User: What surface does the binder cover on this rhodanese domain-containing protein from a viral metagenome?

The target is MGNSQSVTKINFEDVQFAINTKQYILINTLGDGDQDCLIHGTINAMQEVDLFTNLIKKDNKNIRIIVYGRNCADDKLSTKVKQLADLGFYNVYVYVGGLFEWMLLQDIYGSKEFPTTKKEVDFLKYNSKKRLNVNLMLE

The starting minibinder is MSEREKLIAELKKMYEELKVLAREKGNEKMLEAIEALFNQYMNAGTYEELKRLFKIIEAALEKL

Predicted structure:
């Protein structure tokens, strides 16, 4: 019984708030091989199973969770939110801008305002790549 | 004109200013990144998403 259509979308200021208050679990959809640079405080994807198994065993499902992907075109967010809802986690927030937006904002405002687990100066690597003639669709 | 339409008009103006300044400064990374966000939000962004884009472009202009 999924609740995916009711998921709350948050902005970068909300993510900054969540980092500073430390009352949110941050997780990502980037993939196991792409965990080197994450928004500060993000749980490594390889540790997620253990984390959520423990939360389920303790029936601690009121916990607040933020999910983000690589960029705003990330197609894994809705699936992740549905999986969390199926497990009984409904306090789920989605940062749509994703790591791309965060890294762009880090370049603009600095790493103190937009902290990450590692410095990565090539933030364009997180932008979605249009592989097929998107530039030819219309003038 | 609605508040959303006014914001879109302001966003387009600021975006053109950013393109000129970024090219003048040679900051192609910033230009490409902002263009990506602009195109994504201008097609389907909510009013709140457009206000967020406004803040980002404003800050980028200040950095340049």

Reply: Its second and third helices cover a largely hydrophobic patch: target F100, L104, L105, I108 and Y109, flanked by F12, C72, F123 and L124. The acidic E13, E101 and D107 line the edges. Every structure and binding outcome here comes from computation, not experiment.

User: Round 1 makes I34Y, A36L and R52M. Binder I34 grazes target L104, A36 rests on F100, and R52 touches N11 and F12 while forming a salt bridge with E101. What happens?

Reply: The combination is predicted to be damaging, and the binder has no reliable placement. Added bulk or the lost charge could be responsible, but the swaps aren't separated.

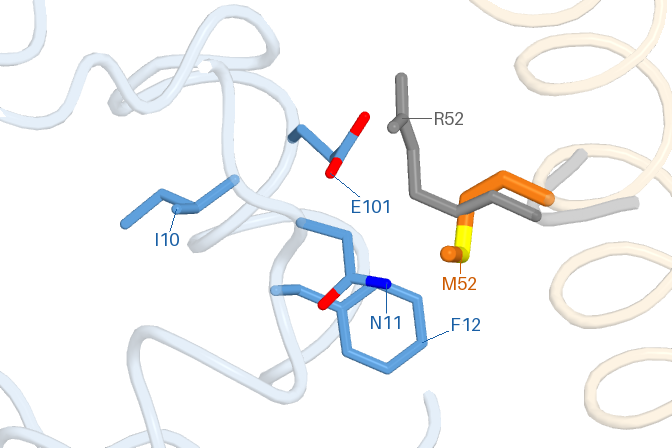
R52M beside target N11, F12 and E101, with the old side chain gray, the new one orange and target residues blue, as in all close-ups. Dashes in these pictures mark polar contacts in a single prediction; the text counts only contacts that most of the models share.

User: Round 2 combines E17K, Q40L and A59D. Binder E17 has no lasting target contact, Q40 meets C72, and A59 meets Y109.

Reply: These are predicted to be very damaging, leaving the binding mode uncertain. Burying an aspartate against an aromatic ring could be costly, though it isn't tested alone.

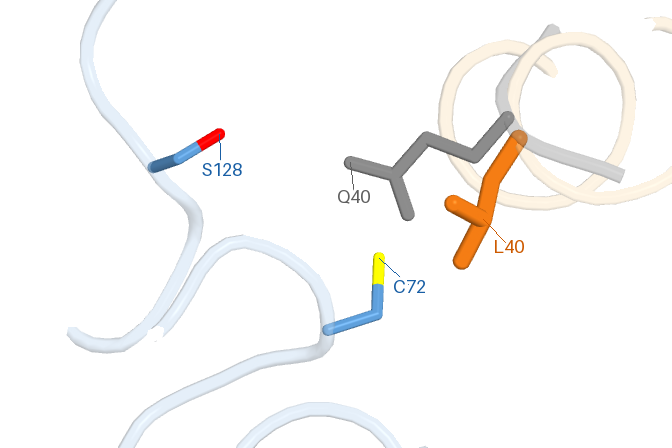
Q40L near target C72 and S128, with the variant laid onto the earlier pose.

User: What about K29L, R52K and A59Y in round 3? Binder K29 hydrogen-bonds to the backbone of target V121 and lies against F123 and L124, while R52 and A59 sit as before.

Reply: The prediction is heavily damaging, with no dependable pose. One possible cost is that leucine's side chain cannot donate that hydrogen bond.

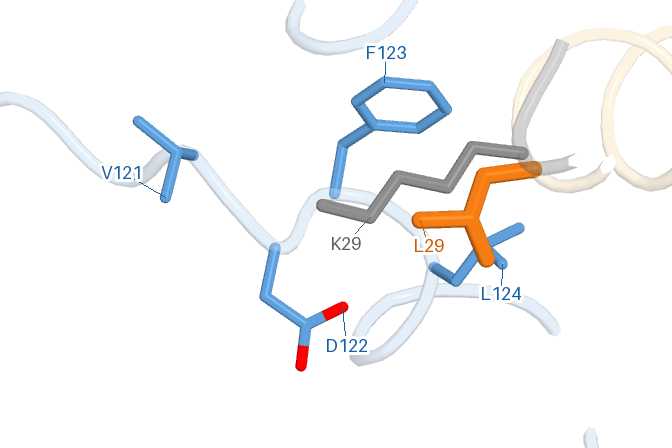
K29L near target V121, F123 and L124, with the variant laid onto the earlier pose.

User: Round 4 pairs V20A, at a position that doesn't engage the target, with Q40M, next to target C72.

Reply: The pair is predicted to be damaging, and the docking becomes uncertain. Trimming valine might loosen the binder's own helices, but either swap could be at fault.

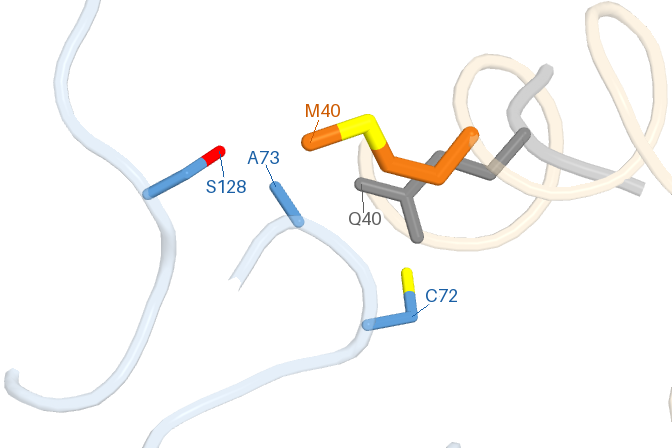
Q40M beside target C72, A73 and S128.

User: Round 5 is K55Q alone. That lysine forms a salt bridge with target E13.

Reply: It is predicted to be tolerated, with essentially no change, so the start remains the working design. Glutamine only brushes F12 and E13. The bridge seems dispensable, perhaps because water competes for charges at the rim.

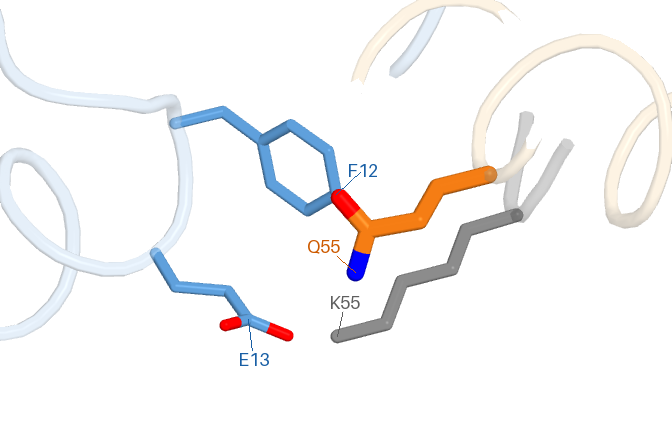
K55Q beside target F12 and E13.

User: And R52K alone in round 6, replacing the arginine that reaches target N11, F12 and E101?

Reply: That swap is predicted to be damaging. Lysine still touches F12, but leaves N11 and pairs with E13 instead of E101. Charge alone seems insufficient: arginine's longer reach and flat guanidinium group may fit this corner better.

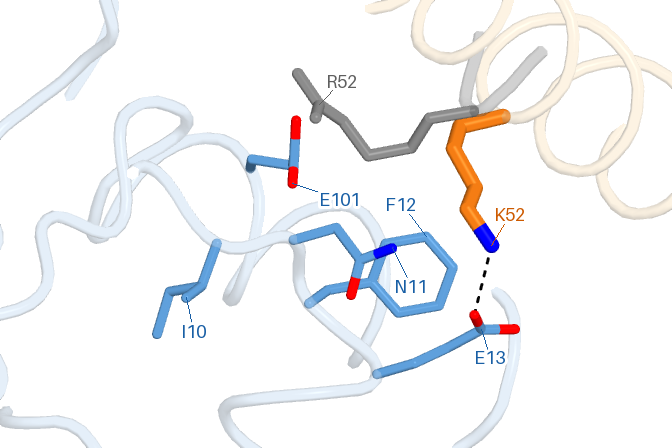
R52K among target N11, F12, E13 and E101.

User: Round 7 tries A33M. The alanine sits against target F100, L104 and F123.

Reply: Methionine is predicted to be severely damaging, and no convincing complex forms. Those three side chains probably leave room for little more than a methyl group, so even a hydrophobic replacement can push the helix away.

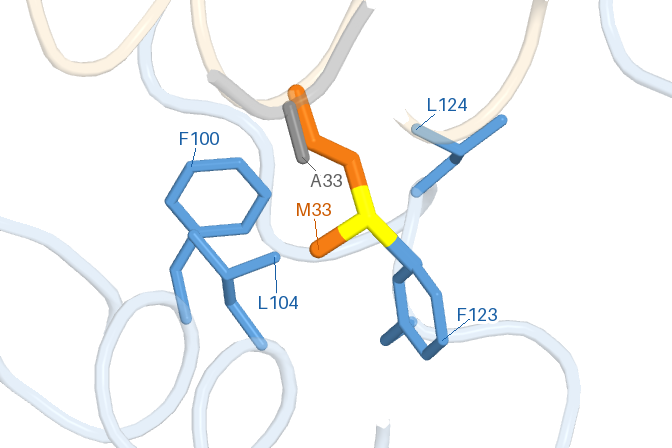
A33M among target F100, L104, F123 and L124.

User: Round 8 brings together E32K, Q40L and R52K. Binder E32 leans on target L124, Q40 on C72, and R52 bridges to E101.

Reply: Together they are predicted to be very damaging, with the binder's position unresolved. R52K is unfavorable by itself, and the larger drop suggests the others add to the cost.

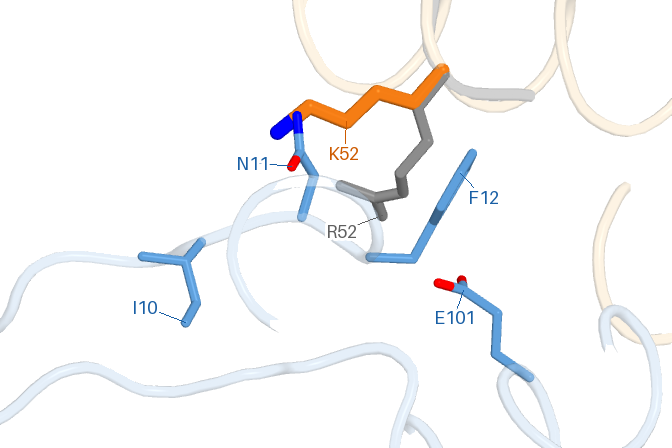
R52K near target N11, F12 and E101, with the variant laid onto the earlier pose.

User: Round 9 makes I34T and Q40M, where the old residues skim target L104 and touch C72, respectively.

Reply: This is predicted to be damaging. T34 loses the target, while M40 keeps C72. Elsewhere, binder R52 gains a bridge to E13 and M30 comes off I108. Threonine, more polar and a poor helix former, may unsettle the helix, though the pairing leaves that open.

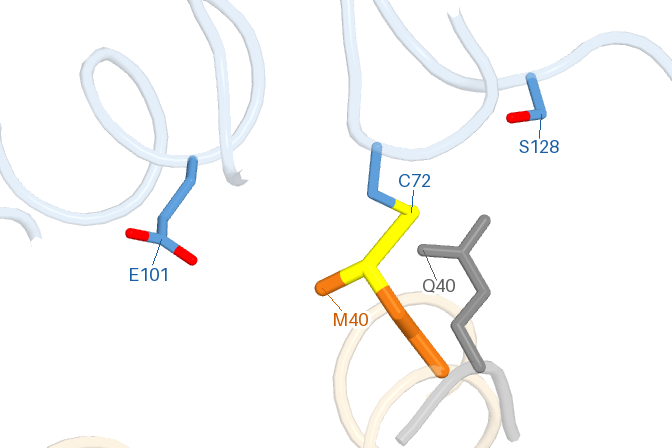
Q40M near target C72, E101 and S128.

User: In round 10, M30G and E32D replace residues lying on target I108 and L124. How does that fare?

Reply: The predicted effect is strongly damaging, without a trustworthy pose. Both swaps shorten contacting side chains and favor a helix less, so packing and fold may both suffer.

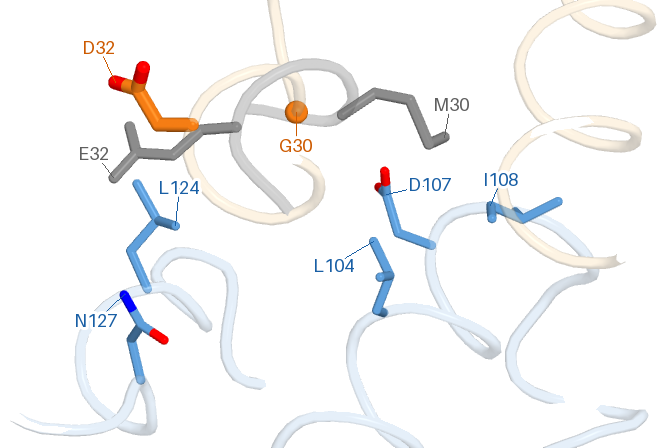
M30G and E32D near target L104, I108 and L124.

User: Round 11 combines Q40M, N43G and A59G. Binder Q40 touches target C72, N43 has no regular partner, and A59 touches Y109.

Reply: The set is predicted to be advantageous, and all three swaps enter the working design. M40 covers A73 as well as C72, G43 stays out of contact, and G59 just grazes I108 and Y109. Smaller side chains may let the helices settle differently. Methionine can't take sole credit, since it also appears in two unfavorable pairs.

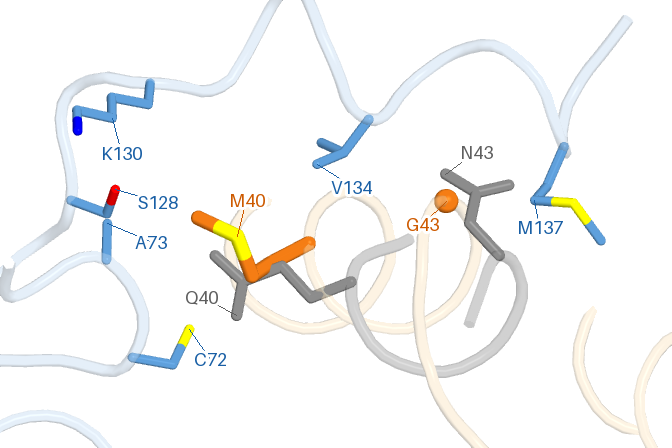
Q40M and N43G near target C72, A73, S128 and V134.

User: Round 12 is I56M. In the working design, this isoleucine contacts target E101 and L105.

Reply: It is predicted to be highly damaging. Methionine keeps both neighbors and adds F12, so the contacts don't explain the drop. Isoleucine's compact, branched shape may simply fit better.

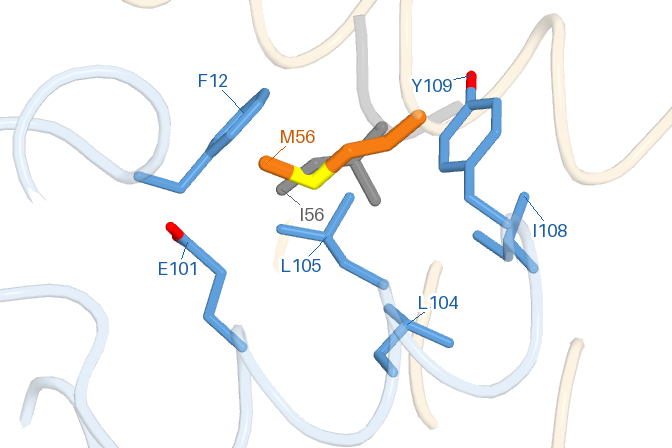
I56M among target F12, E101, L105 and Y109.

User: Round 13 makes N39D, M40I and M42L. Of the old residues, only M40 consistently meets the target, at C72 and A73.

Reply: The trio is predicted to be very damaging. I40 keeps C72 but loses A73, binder A36 leaves F100, and D39 and L42 remain out of contact. Isoleucine's shorter reach may contribute, but it isn't isolated.

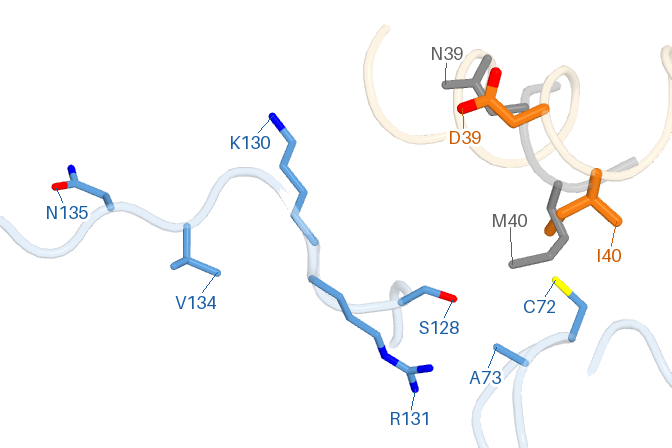
M40I and N39D near target C72, A73, S128 and R131.

User: Round 14 pairs L11I, at a binder position off the interface, with E32K, where glutamate rests on target L124.

Reply: These swaps are predicted to be damaging. I11 makes no contact and K32 still lies on L124, so the contacts offer no clear cause.

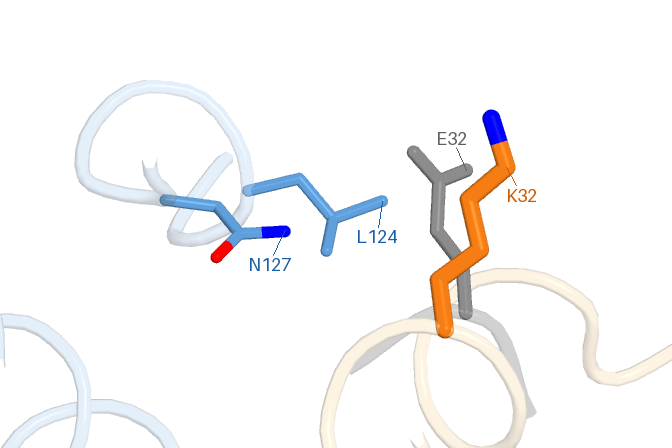
E32K beside target L124 and N127.

User: Round 15 takes E32K by itself, again replacing the glutamate on L124.

Reply: Alone, it is predicted to be severely damaging, and the pose becomes unreliable. Reversing the charge may disturb local electrostatics, including along the binder's helix near K29. Why the drop is smaller alongside L11I is unclear.

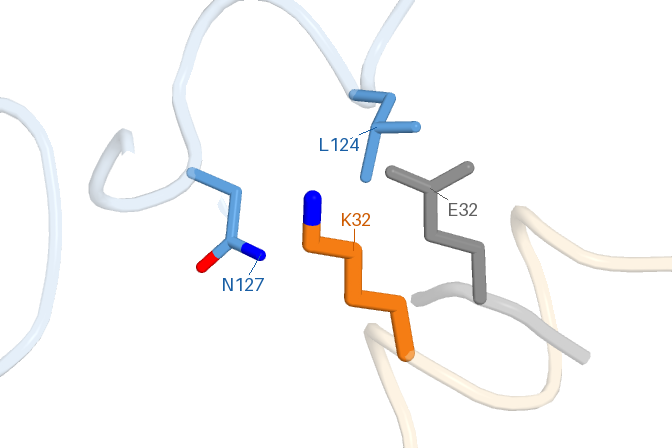
E32K near target L124 and N127.

User: Round 16 makes M42A and G59H. Binder M42 has no persistent target contact, and G59 lightly touches I108 and Y109.

Reply: The pair is predicted to be strongly advantageous, and both join the working design. Neither new residue holds a target contact, but the pose shifts. Binder K29 gains a salt bridge with D107, M30 reaches L104, and M40 reaches N71. Meanwhile, K29 leaves L124, and A33 leaves F100 and L104. The benefit seems to come indirectly, from reseating the binder.

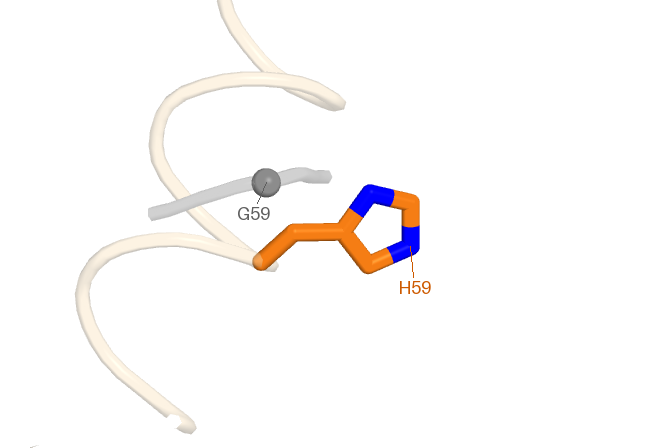
G59H, with the old binder laid onto the new pose and no target residue near enough to draw.

User: Round 17 tries F38W, E49D and L53R. Binder F38 touches target L138, E49 sits near the like-charged E101, and L53 lies against E101.

Reply: This combination is predicted to be very damaging. R53 forms a salt bridge with E101, while W38 and D49 have no stable target contact. The new bridge apparently cannot offset the costs, which may include lost hydrophobic packing.

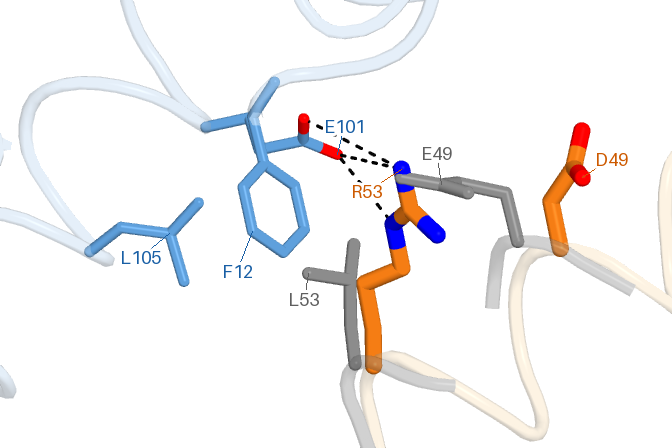
L53R and E49D near target F12, E101 and L105.

User: Round 18 is A42M, restoring methionine where alanine makes no target contact.

Reply: The reversal is predicted to be heavily damaging, and the binder no longer docks convincingly. So alanine matters in this background, with H59 present. Earlier designs accommodate methionine, which suggests its bulk conflicts specifically with the shifted arrangement.

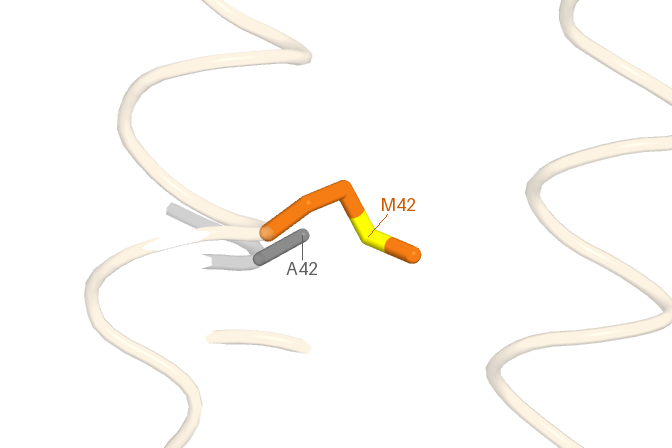
A42M, with the variant laid onto the earlier pose and no target residue near enough to draw.

User: Round 19 is T46L, in the binder's loop between the second and third helices. The threonine doesn't engage the target.

Reply: Leucine is predicted to be advantageous and is kept. It reaches target C72, probably extending the hydrophobic contact beyond what the shorter, polar threonine can cover.

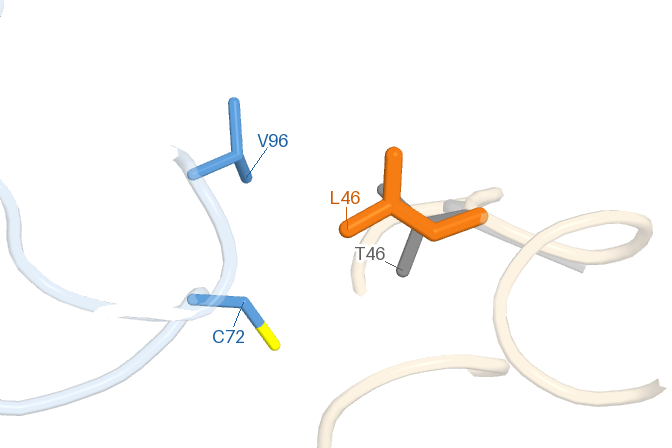
T46L beside target C72 and V96.

User: Which design is best overall, and what does this target want?

Reply: The best carries Q40M, M42A, N43G, T46L and A59H. It has a confidently modelled interface and is predicted to be far better than the start.

Its sequence is MSEREKLIAELKKMYEELKVLAREKGNEKMLEAIEALFNMYAGAGLYEELKRLFKIIEHALEKL

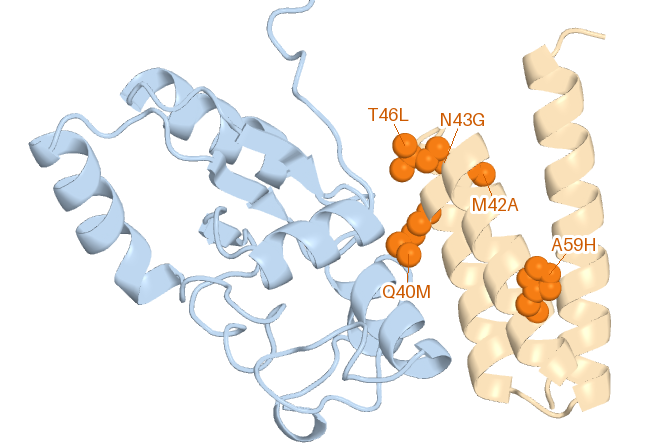
The whole final complex, with the target pale blue, the binder pale orange and side chains that differ from the start as orange spheres.

The predictions favor close-fitting hydrophobic side chains across the center. Binder M30 and L37 cover target L104, while small alanines at 33, 36 and 60 meet F123, F100 and I108, respectively. Branched I56 sits against F12, L105, I108 and Y109. At one end, M40 spans N71, F100 and S128, and Y41 and L46 cover C72.

Around that center, they favor polar groups with the right reach. Binder K29 pairs with D107 and the V121 backbone, Y41 hydrogen-bonds to E101, and R52 now bridges to E13. Several of these contacts are never tested singly, so their individual worth is uncertain.

The predictions argue against methionine at 33 or 56, lysine at 32 or 52, and restoring methionine at 42 in the shifted pose. They favor keeping that position small even though it has no target contact, and they give no reason to expect that an extra contact or salt bridge alone will strengthen binding.